# Edits to a two-helix minibinder against a DUF2521 family protein from Bacillaceae

Target, DUF2521 family protein: MSQVVSIADKRREKKWDFERKMLRKIDIRKMEKNIQEWIKPIMPFHLQAYPFLIDQCMDVVIDAFLLGTEYGKYGFKGEPLHQSKGRCFDVLAHLSHDLAATLSGWGNKGIEESTVIATDMLIGSWWEKGFNESYKAHKMRLV

Starting binder: NEIEEAIEEAEANLKEIAELKREIRSAIKEAEDDDDDEDSEELVEKLNILYVTVLAAKDRQSYILEELEELLDDDDD

Computed backbone of the complex, before any changes:
């Protein structure tokens, strides 16, 4: 009982410490700029009119980044990035479609397909950034 | 009960964290618009670190909420 709880507590603290280190690699300005680059062509004025949409995008993008950081250890062990990403397909697709649905609700009609494509690219890109940052961290520390 | 009160407090804290993230992002944008190069860049870097720190706090608060909700389910059973 107490040993199992202690082991679980230590594992959780290490996960939070690792996540905090990975999050420190995020440049918030670059993340917002990247979100704008993908979304503005579809919704040119909407992010200015509804600033909360930026924050919702950032929350999802950060989740994708953190998911990617969980898989960098597999890259360190030799797994190709696209194979690790494929293991996350269902979660990434869910994040993409949910964000696209949110954004489409505020945009002009007929942009649903373009919005899914944009959220797929945005979320996938930041998953890869998380994967690569975690890969670098494992390579340097042999964790 | 005390568990339900703790759940409400955790939910309120998560709402405050969301507001704080928005305010920090807004401050970053204001600091960028100020073209005082050296002080502006240092401020942006500190605000970026603060935003990331708030993200870490969100993760911990979310974990506490999940544990509290699990305790509430156990008590109901």
């Amino acid at each position: 009982m107490s040993q199992v709880v202690s082991i679980a507590d230590k594992r959780r603290e290490k996960k939070w410490d690792f996540e905090r280190k990975m999050l420190r690699k995020i440049d918030i300005r670059k993340m917002e700029k990247n979100i704008q680059e993908w979304i503005k062509p579809i919704m040119p004025f909407h992010l200015q009119a509804y600033p909360f949409l930026i924050d919702q995008c950032m929350d999802v993008v950060i989740d994708a980044f953190l998911l990617g950081t969980e898989y960098g250890k597999y890259g360190f062990k030799g797994e190709p990035l696209h194979q690790s990403k494929g293991r996350c397909f269902d979660v990434l697709a869910h994040l993409s479609h949910d964000l696209a649905a949110t954004l489409s609700g505020w945009g002009n009609k007929g942009i649903e397909e373009s919005t899914v494509i944009a959220t797929d690219m945005l979320i996938g890109s930041w998953w890869e950034k998380g994967f690569n940052e975690s890969y670098k961290a494992h390579k340097m520390r042999l964790v | 009960n005390e568990i339900e009160e703790a759940i409400e407090e955790a939910e309120a804290n998560l709402k405050e964290i969301a507001e704080l993230k928005r305010e920090i992002r807004s401050a970053i944008k204001e600091a960028e618009d100020d073209d005082d190069d050296e002080d502006s860049e240092e401020l942006v870097e500190k605000l970026n670190i603060l935003y990331v720190t708030v993200l870490a706090a969100k993760d911990r608060q979310s974990y506490i909420l999940e544990e509290l909700e699990e305790l509430l389910d156990d008590d109901d059973d």

The structures and binding effects described here are all computed estimates, and only experiments could confirm them.

## I49N/T53D/K58R

This candidate edits three positions on the binder's second helix, and it is predicted to bind better than the starting design, the first baseline. Binder I49 and T53 each make only slight contact with target R24, and K58 has no lasting partner. After the edits, N49 packs against target R24, D53 forms salt bridges with target R20 and R24, and R58 forms salt bridges with target D59 and D63. The likely reason is charge: an acid now faces two arginines and a base faces two aspartates. The three edits arrive together, so their shares cannot be separated. This candidate becomes the baseline.

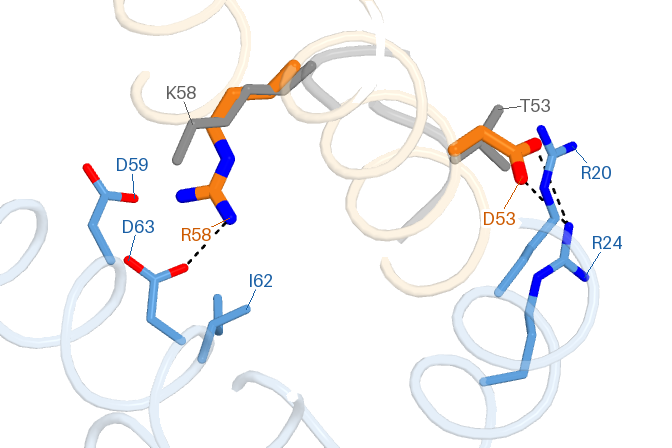
Close-up of K58R and T53D, with the old side chains in gray, the new ones in orange and target residues R20, R24, D59, I62 and D63 in blue. Each close-up shows one of several predicted models, with close polar atoms joined by dashes; the text follows the consensus of the predictions, so the two can differ.

## K21F/R25K/N49M

With two edits on helix 1 and one on helix 2, this candidate is predicted to bind far worse than the baseline. Binder K21 holds a salt bridge with target D59, and F21 finds no stable partner. Binder R25 bridges target E32 and D55 while packing on E32, I54 and M58; K25 keeps only the bridge to D55 and the packing on M58. M49 still packs on target R24, as N49 does. Lost charge pairing probably accounts for much of the drop, since phenylalanine carries no charge to offer an aspartate. The baseline is unchanged.

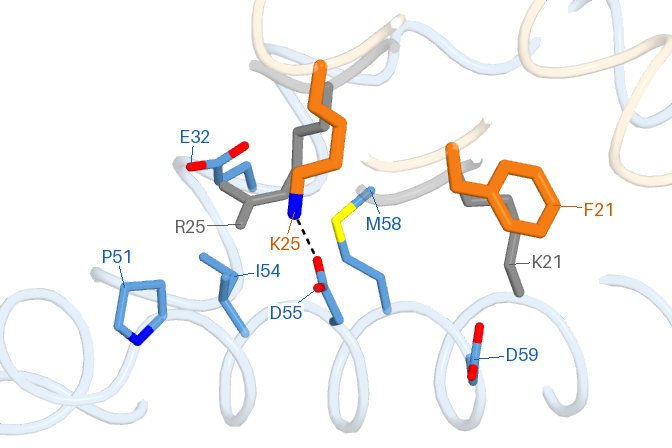
Close-up of R25K and K21F with target residues E32, P51, I54, D55, M58 and D59.

## N48Q/V52L/L55A

All three edits fall on helix 2, and the candidate is predicted to bind better than the baseline. Binder N48 hydrogen-bonds to the backbone of target I26 and I28 and packs on I28. Q48 keeps the packing and the bond to I28's backbone, but exchanges I26 for R29. Binder V52 packs on target L23 and R24, whereas L52 packs on L23, I26 and I28. L55 packs on target L23 and I62, and A55 only grazes them. Nearby, binder A56 packs on target R20, R58 on D59 and D59 on L66. The larger leucine at 52 may suit this greasy patch better, though no single edit can be credited. This candidate is the new baseline.

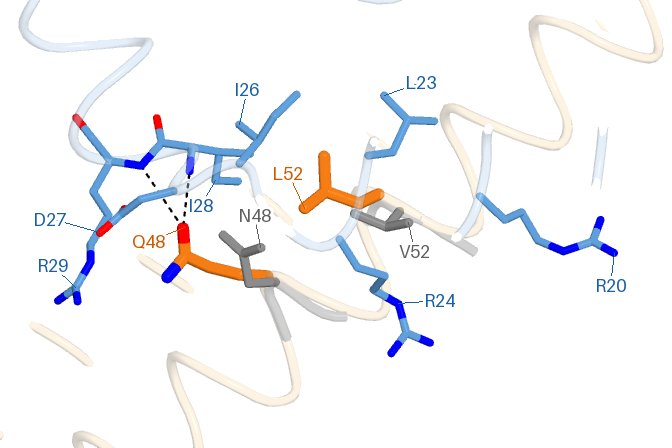
Close-up of N48Q and V52L with target residues L23, R24, I26, D27, I28 and R29, and R20 nearby.

## E41D/Y51H/R58Q

Three helix 2 positions change, and the result is predicted to bind far worse than the baseline. In the baseline, binder E41 forms a salt bridge with target R29, Y51 packs on I28 and M58, and R58 packs on D59 while bridging D59 and D63. The model cannot place this variant reliably, so its new contacts are unknown. One plausible factor is that glutamine at 58 has no charge with which to pair with the two aspartates. The baseline stays.

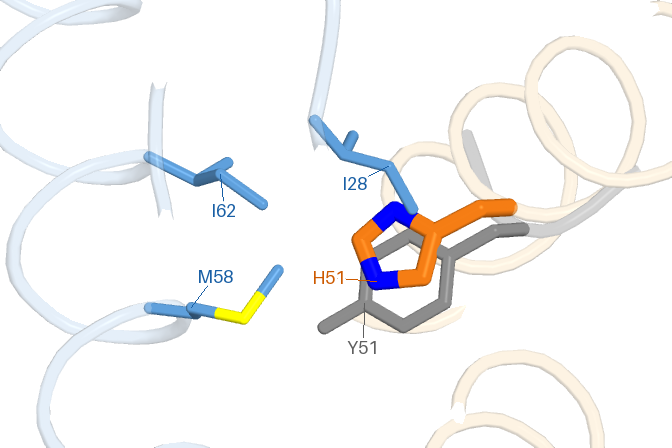
Close-up of Y51H, the variant laid onto the earlier design's pose, with target residues I28, M58 and I62.

## D59V/R60K/D75L

This candidate is predicted to bind about as well as the baseline. Binder D59 packs on target L66 but sits near the like-charged E19 and D63; V59 keeps the packing and removes the repulsion. Binder R60 packs on target W16 with like-charged R20 close by, and K60 still packs on W16. Position 75 touches nothing before or after. Elsewhere, binder R25 adds packing on target E32, R58 adds a hydrogen bond to the backbone of D59, and A56 loses its packing on R20. These contacts do not show why relieving the repulsion brings no clear gain. The edits are not carried forward.

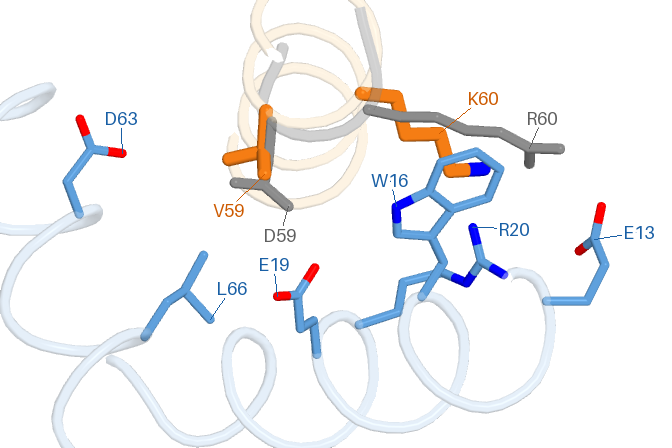
Close-up of D59V and R60K with target residues E13, W16, E19, R20, D63 and L66.

## R22N/N49Y/Y51F

One helix 1 edit joins two on helix 2, and the candidate is predicted to bind worse than the baseline. Binder R22 has a salt bridge with target D55, which N22 scarcely reaches. Y49 packs on target R24 just as N49 does, and F51 packs on I28 and M58 just as Y51 does. Binder D53 gains a salt bridge with target R20, while R25 loses its packing on I54. The missing charge pair at 22 is the clearest candidate cause, because asparagine is neutral. The baseline is kept.

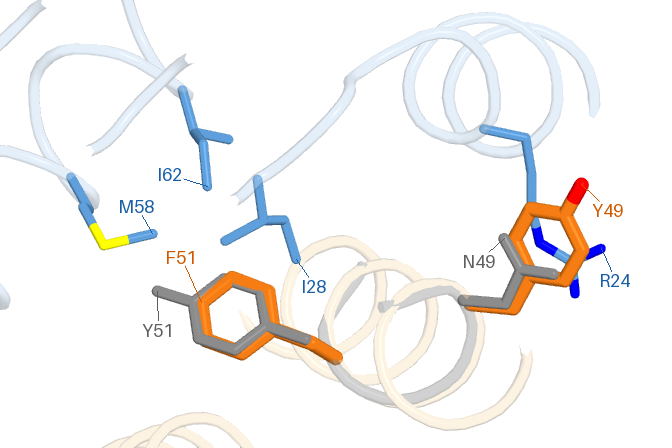
Close-up of Y51F and N49Y with target residues R24, I28, M58 and I62.

## R22K/N49E/D59Y

Predicted to bind worse than the baseline, this candidate replaces one helix 1 residue and two on helix 2. K22 packs on target D55 but lacks the salt bridge that binder R22 makes there. E49 packs on target R24, as N49 does. Y59 packs on target E19 and L66 and hydrogen-bonds to E70, so it gains contacts over D59. Binder A56, however, loses its packing on target R20. The weakened pairing at 22 may outweigh what tyrosine adds at 59. The baseline does not move.

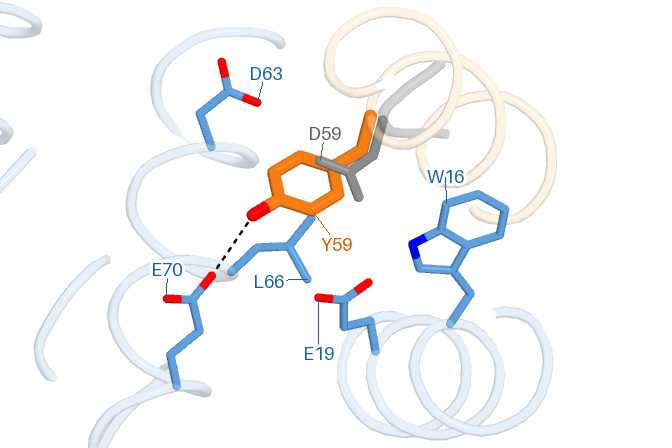
Close-up of D59Y with target residues W16, E19, D63, L66 and E70.

## L52I/A55W/D59N

These three helix 2 edits give a candidate predicted to bind far worse than the baseline. I52 packs only on target L23, whereas binder L52 also reaches I26 and I28. W55 packs on target L23, D59, I62, D63 and L66 and hydrogen-bonds to the backbone of D59, in place of A55's light touch. N59 just brushes target D63 and loses the packing on L66. Binder D53 gains a salt bridge with target R20, but I28 loses its packing on target I28, A56 on R20 and Y63 on R12. Bulky tryptophan may disturb its neighbors, so that added local contact does not pay. The baseline remains.

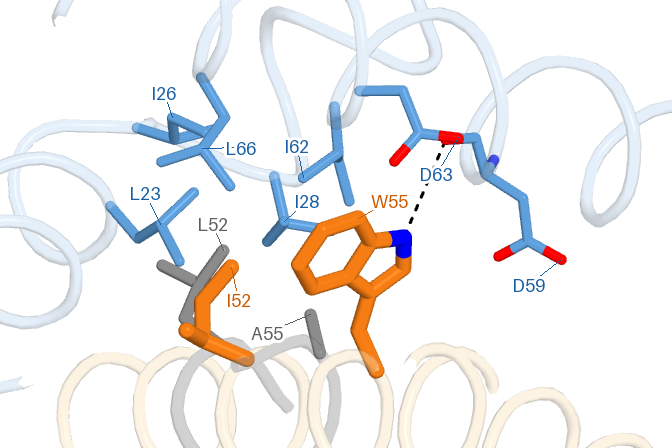
Close-up of A55W and L52I with target residues L23, I26, I28, D59, I62, D63 and L66.

## E41I/Y51F/R58K

This helix 2 candidate is predicted to bind worse than the baseline. I41 has no stable contact, so the salt bridge between binder E41 and target R29 is gone. F51 retains the packing of Y51 on target I28 and M58. K58 bridges target D63 alone, where R58 bridges both D59 and D63 and packs on D59. Reduced charge pairing at 41 and 58 fits the decline. The baseline holds.

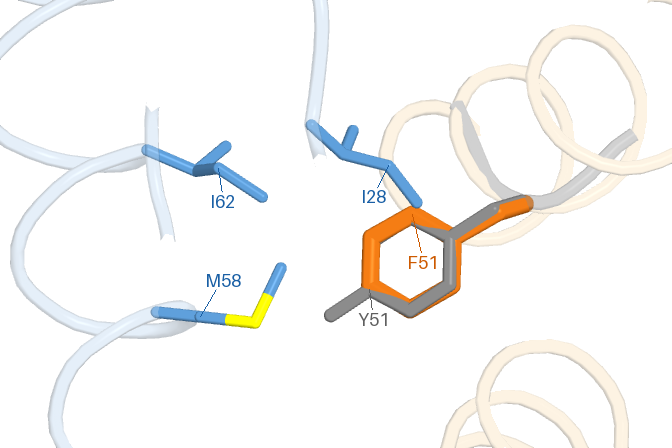
Close-up of Y51F with target residues I28, M58 and I62.

## R22Q/R25V/E32A

All on helix 1, these edits yield a candidate predicted to bind worse than the baseline, in a different pose. Q22 packs on target Q56 and D59 instead of bridging D55. V25 packs on target D55, M58 and D59, but cannot replace the salt bridges of binder R25 with E32 and D55. A32 makes no lasting contact, whereas binder E32 packs on and bridges target R29. Removing three charged side chains probably loosens the original arrangement. The baseline is retained.

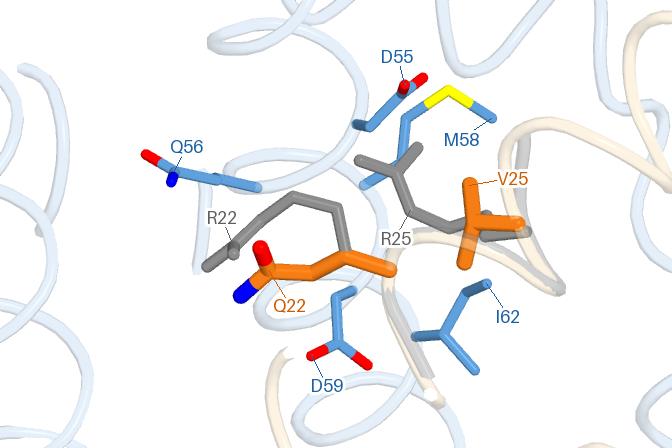
Close-up of R25V and R22Q, the old binder laid onto the new pose, with target residues D55, Q56, M58, D59 and I62.

## R25T/R60L/Y63L

Spread over both helices, these edits produce a candidate predicted to bind far worse than the baseline. Binder R25 normally bridges target E32 and D55 and packs on I54 and M58. R60 packs on target W16, and Y63 hydrogen-bonds to R12 while packing on R12 and W16. The variant has no dependable modelled placement, so its own contacts cannot be read. Threonine's lack of charge at 25 is one likely contributor. The baseline carries on.

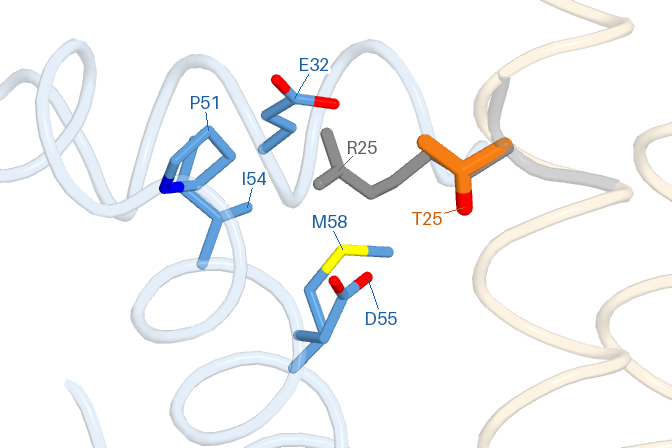
Close-up of R25T, the variant laid onto the earlier design's pose, with target residues E32, P51, I54, D55 and M58.

## K29E/R58I/D59E

One helix 1 edit and two on helix 2 make a candidate predicted to bind worse than the baseline. Binder K29 has a salt bridge with target E32, and E29 instead puts like charge beside it. I58 has no stable contact, which removes the pairing of R58 with target D59 and D63. E59 behaves as D59 does, packing on target L66 near E19 and D63. Binder L52 adds packing on target R24, while I28 loses its packing on R29. Two disrupted charge pairs offer a reasonable explanation. The baseline is not replaced.

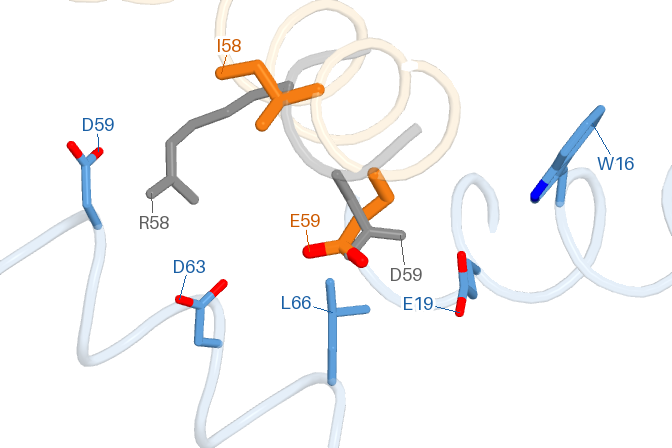
Close-up of D59E and R58I with target residues W16, E19, D59, D63 and L66.

## N49F/Y51F/D59G

This helix 2 candidate is predicted to bind far worse than the baseline. F49 still packs on target R24, and F51 still packs on I28 and M58. G59 has no side chain to pack on target L66, as binder D59 does. That single lost contact seems too small to explain so large a drop, and the contacts suggest no other cause. The baseline stands.

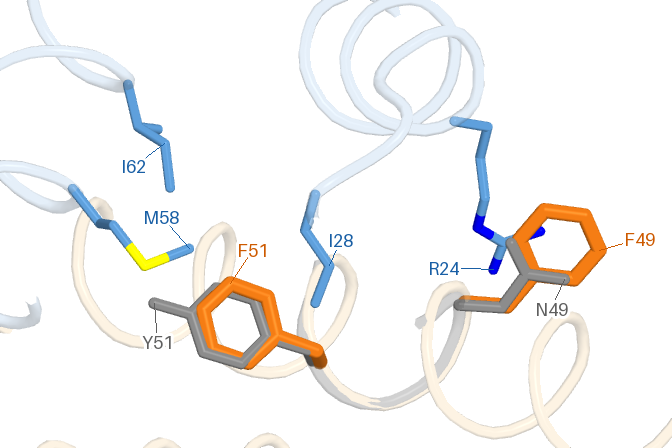
Close-up of Y51F and N49F with target residues R24, I28, M58 and I62.

## K21Y/L52N/R60K

With one helix 1 edit and two on helix 2, this candidate is predicted to bind far worse than the baseline. In the baseline, binder K21 bridges target D59, L52 packs on L23, I26 and I28, and R60 packs on W16. The variant's placement is too uncertain to reveal new contacts. Polar asparagine is a poor match for the greasy residues around 52, which may contribute. The baseline is untouched.

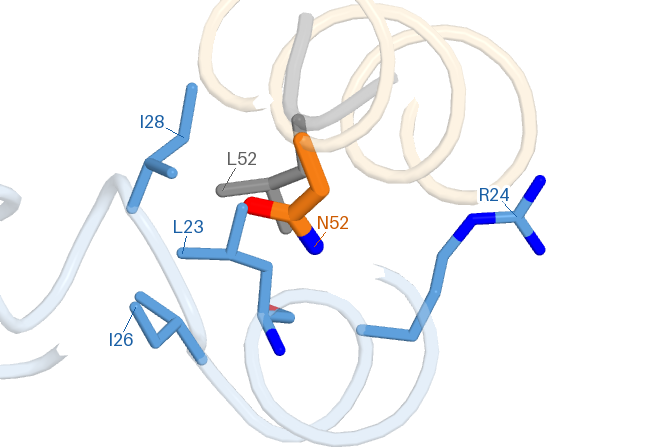
Close-up of L52N, the variant laid onto the earlier design's pose, with target residues L23, R24, I26 and I28.

## E32Q/E41N/R58H

Edited once on helix 1 and twice on helix 2, this candidate is predicted to bind far worse than the baseline. Q32 packs on target R29 but loses the salt bridge of binder E32. N41 and H58 have no stable contacts, so the bridges from E41 to target R29 and from R58 to D59 and D63 also vanish. Binder D53 gains a bridge to target R20, and I28 loses its packing on R29. Losing both acids that pair with target R29 is a likely part of the cause. The baseline persists.

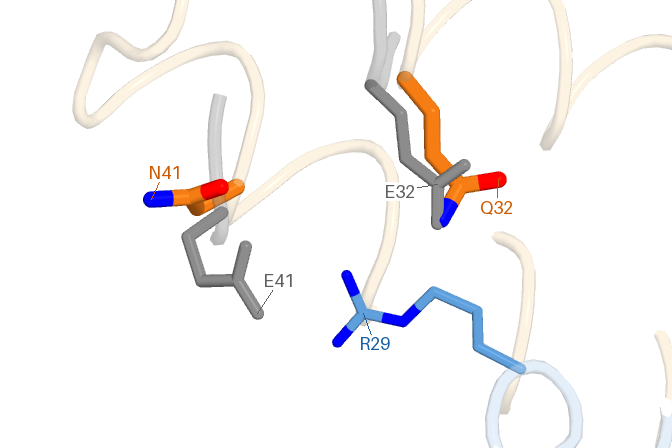
Close-up of E32Q and E41N with target residue R29.

## A55Y/R58K/R60T

Three more helix 2 edits give a candidate predicted to bind worse than the baseline. Y55 packs on target L23, D59, I62 and L66 and hydrogen-bonds to D63, far more than A55 does. K58 only skims target D59, and T60 loses the packing of R60 on W16. Binder Y51 gains a hydrogen bond to target D55, and D59 no longer sits close to E19, but R25 loses its packing on M58 and A56 on R20. The lost charge pairing at 58 may cost more than tyrosine returns. The baseline is left in place.

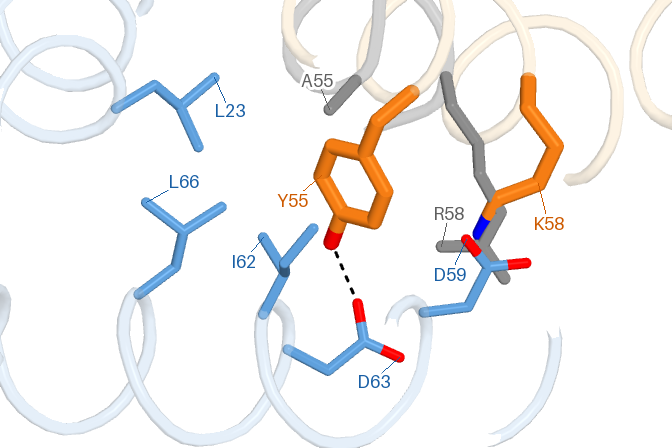
Close-up of A55Y and R58K with target residues L23, D59, I62, D63 and L66.

## V44T/R58Y/Y63F

The last candidate, again edited only on helix 2, is predicted to bind worse than the baseline. T44 makes little contact with target R29, on which binder V44 packs. Y58 has no stable partner, unlike R58 with its bridges to target D59 and D63. F63 packs on target R12 and W16 but lacks the hydroxyl of Y63, and the hydrogen bond to R12 is gone. Binder I28 also loses its packing on target I28 and R29. Fewer polar and charged pairings fit the result.

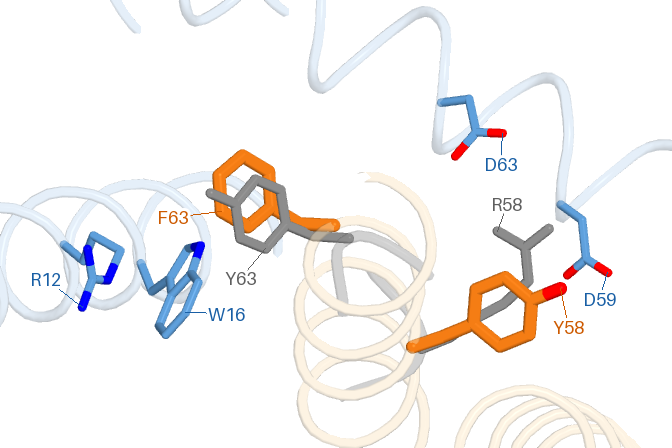
Close-up of Y63F and R58Y with target residues R12, W16, D59 and D63.

## The best design

The best design overall is the N48Q/V52L/L55A candidate, which also carries I49N/T53D/K58R. It is predicted to bind far better than the starting binder.

Best design: NEIEEAIEEAEANLKEIAELKREIRSAIKEAEDDDDDEDSEELVEKLQNLYLDVAAARDRQSYILEELEELLDDDDD

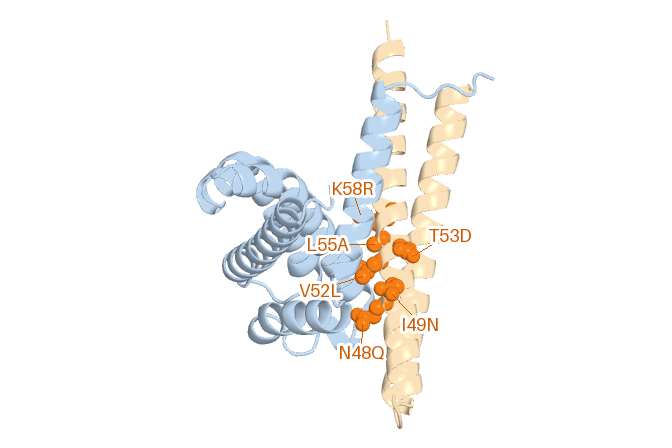
The whole final complex, with the target in pale blue, the binder in pale orange and the side chains that differ from the start as orange spheres.

## What this target wants from a binder

The predictions favor matching the target's charges. On helix 1, they favor basic side chains at 21, 22, 25 and 29, facing target D59, D55 and E32. Arginine looks preferable to lysine at 22 and 25, although neither swap was tested alone. Acids at 32 and 41 suit target R29, and D53 suits R20 and R24. At 58, arginine spans target D59 and D63; every replacement tried there accompanies a predicted loss, always alongside other edits.

Between these charges, the predictions favor leucine at 52 against target L23, I26 and I28, with glutamine at 48 and valine at 44 beside it. Small alanine at 55 appears in the best design, while both large aromatics tried there gain contacts without a predicted benefit. Tyrosine at 51 and 63 is the safer choice, but phenylalanine keeps the packing at both, so the value of the hydroxyl remains unsettled. N49 is also best kept, though its replacements still pack on target R24 and their own effect is unclear.

Positions 59 and 60 are less clear. Valine and lysine there, together with D75L, leave predicted binding about the same, while other changes come with losses in mixed sets. What to avoid is neutral or reversed charge where a salt bridge exists, polar groups at 52, and bulk at 55 added merely to gain contacts.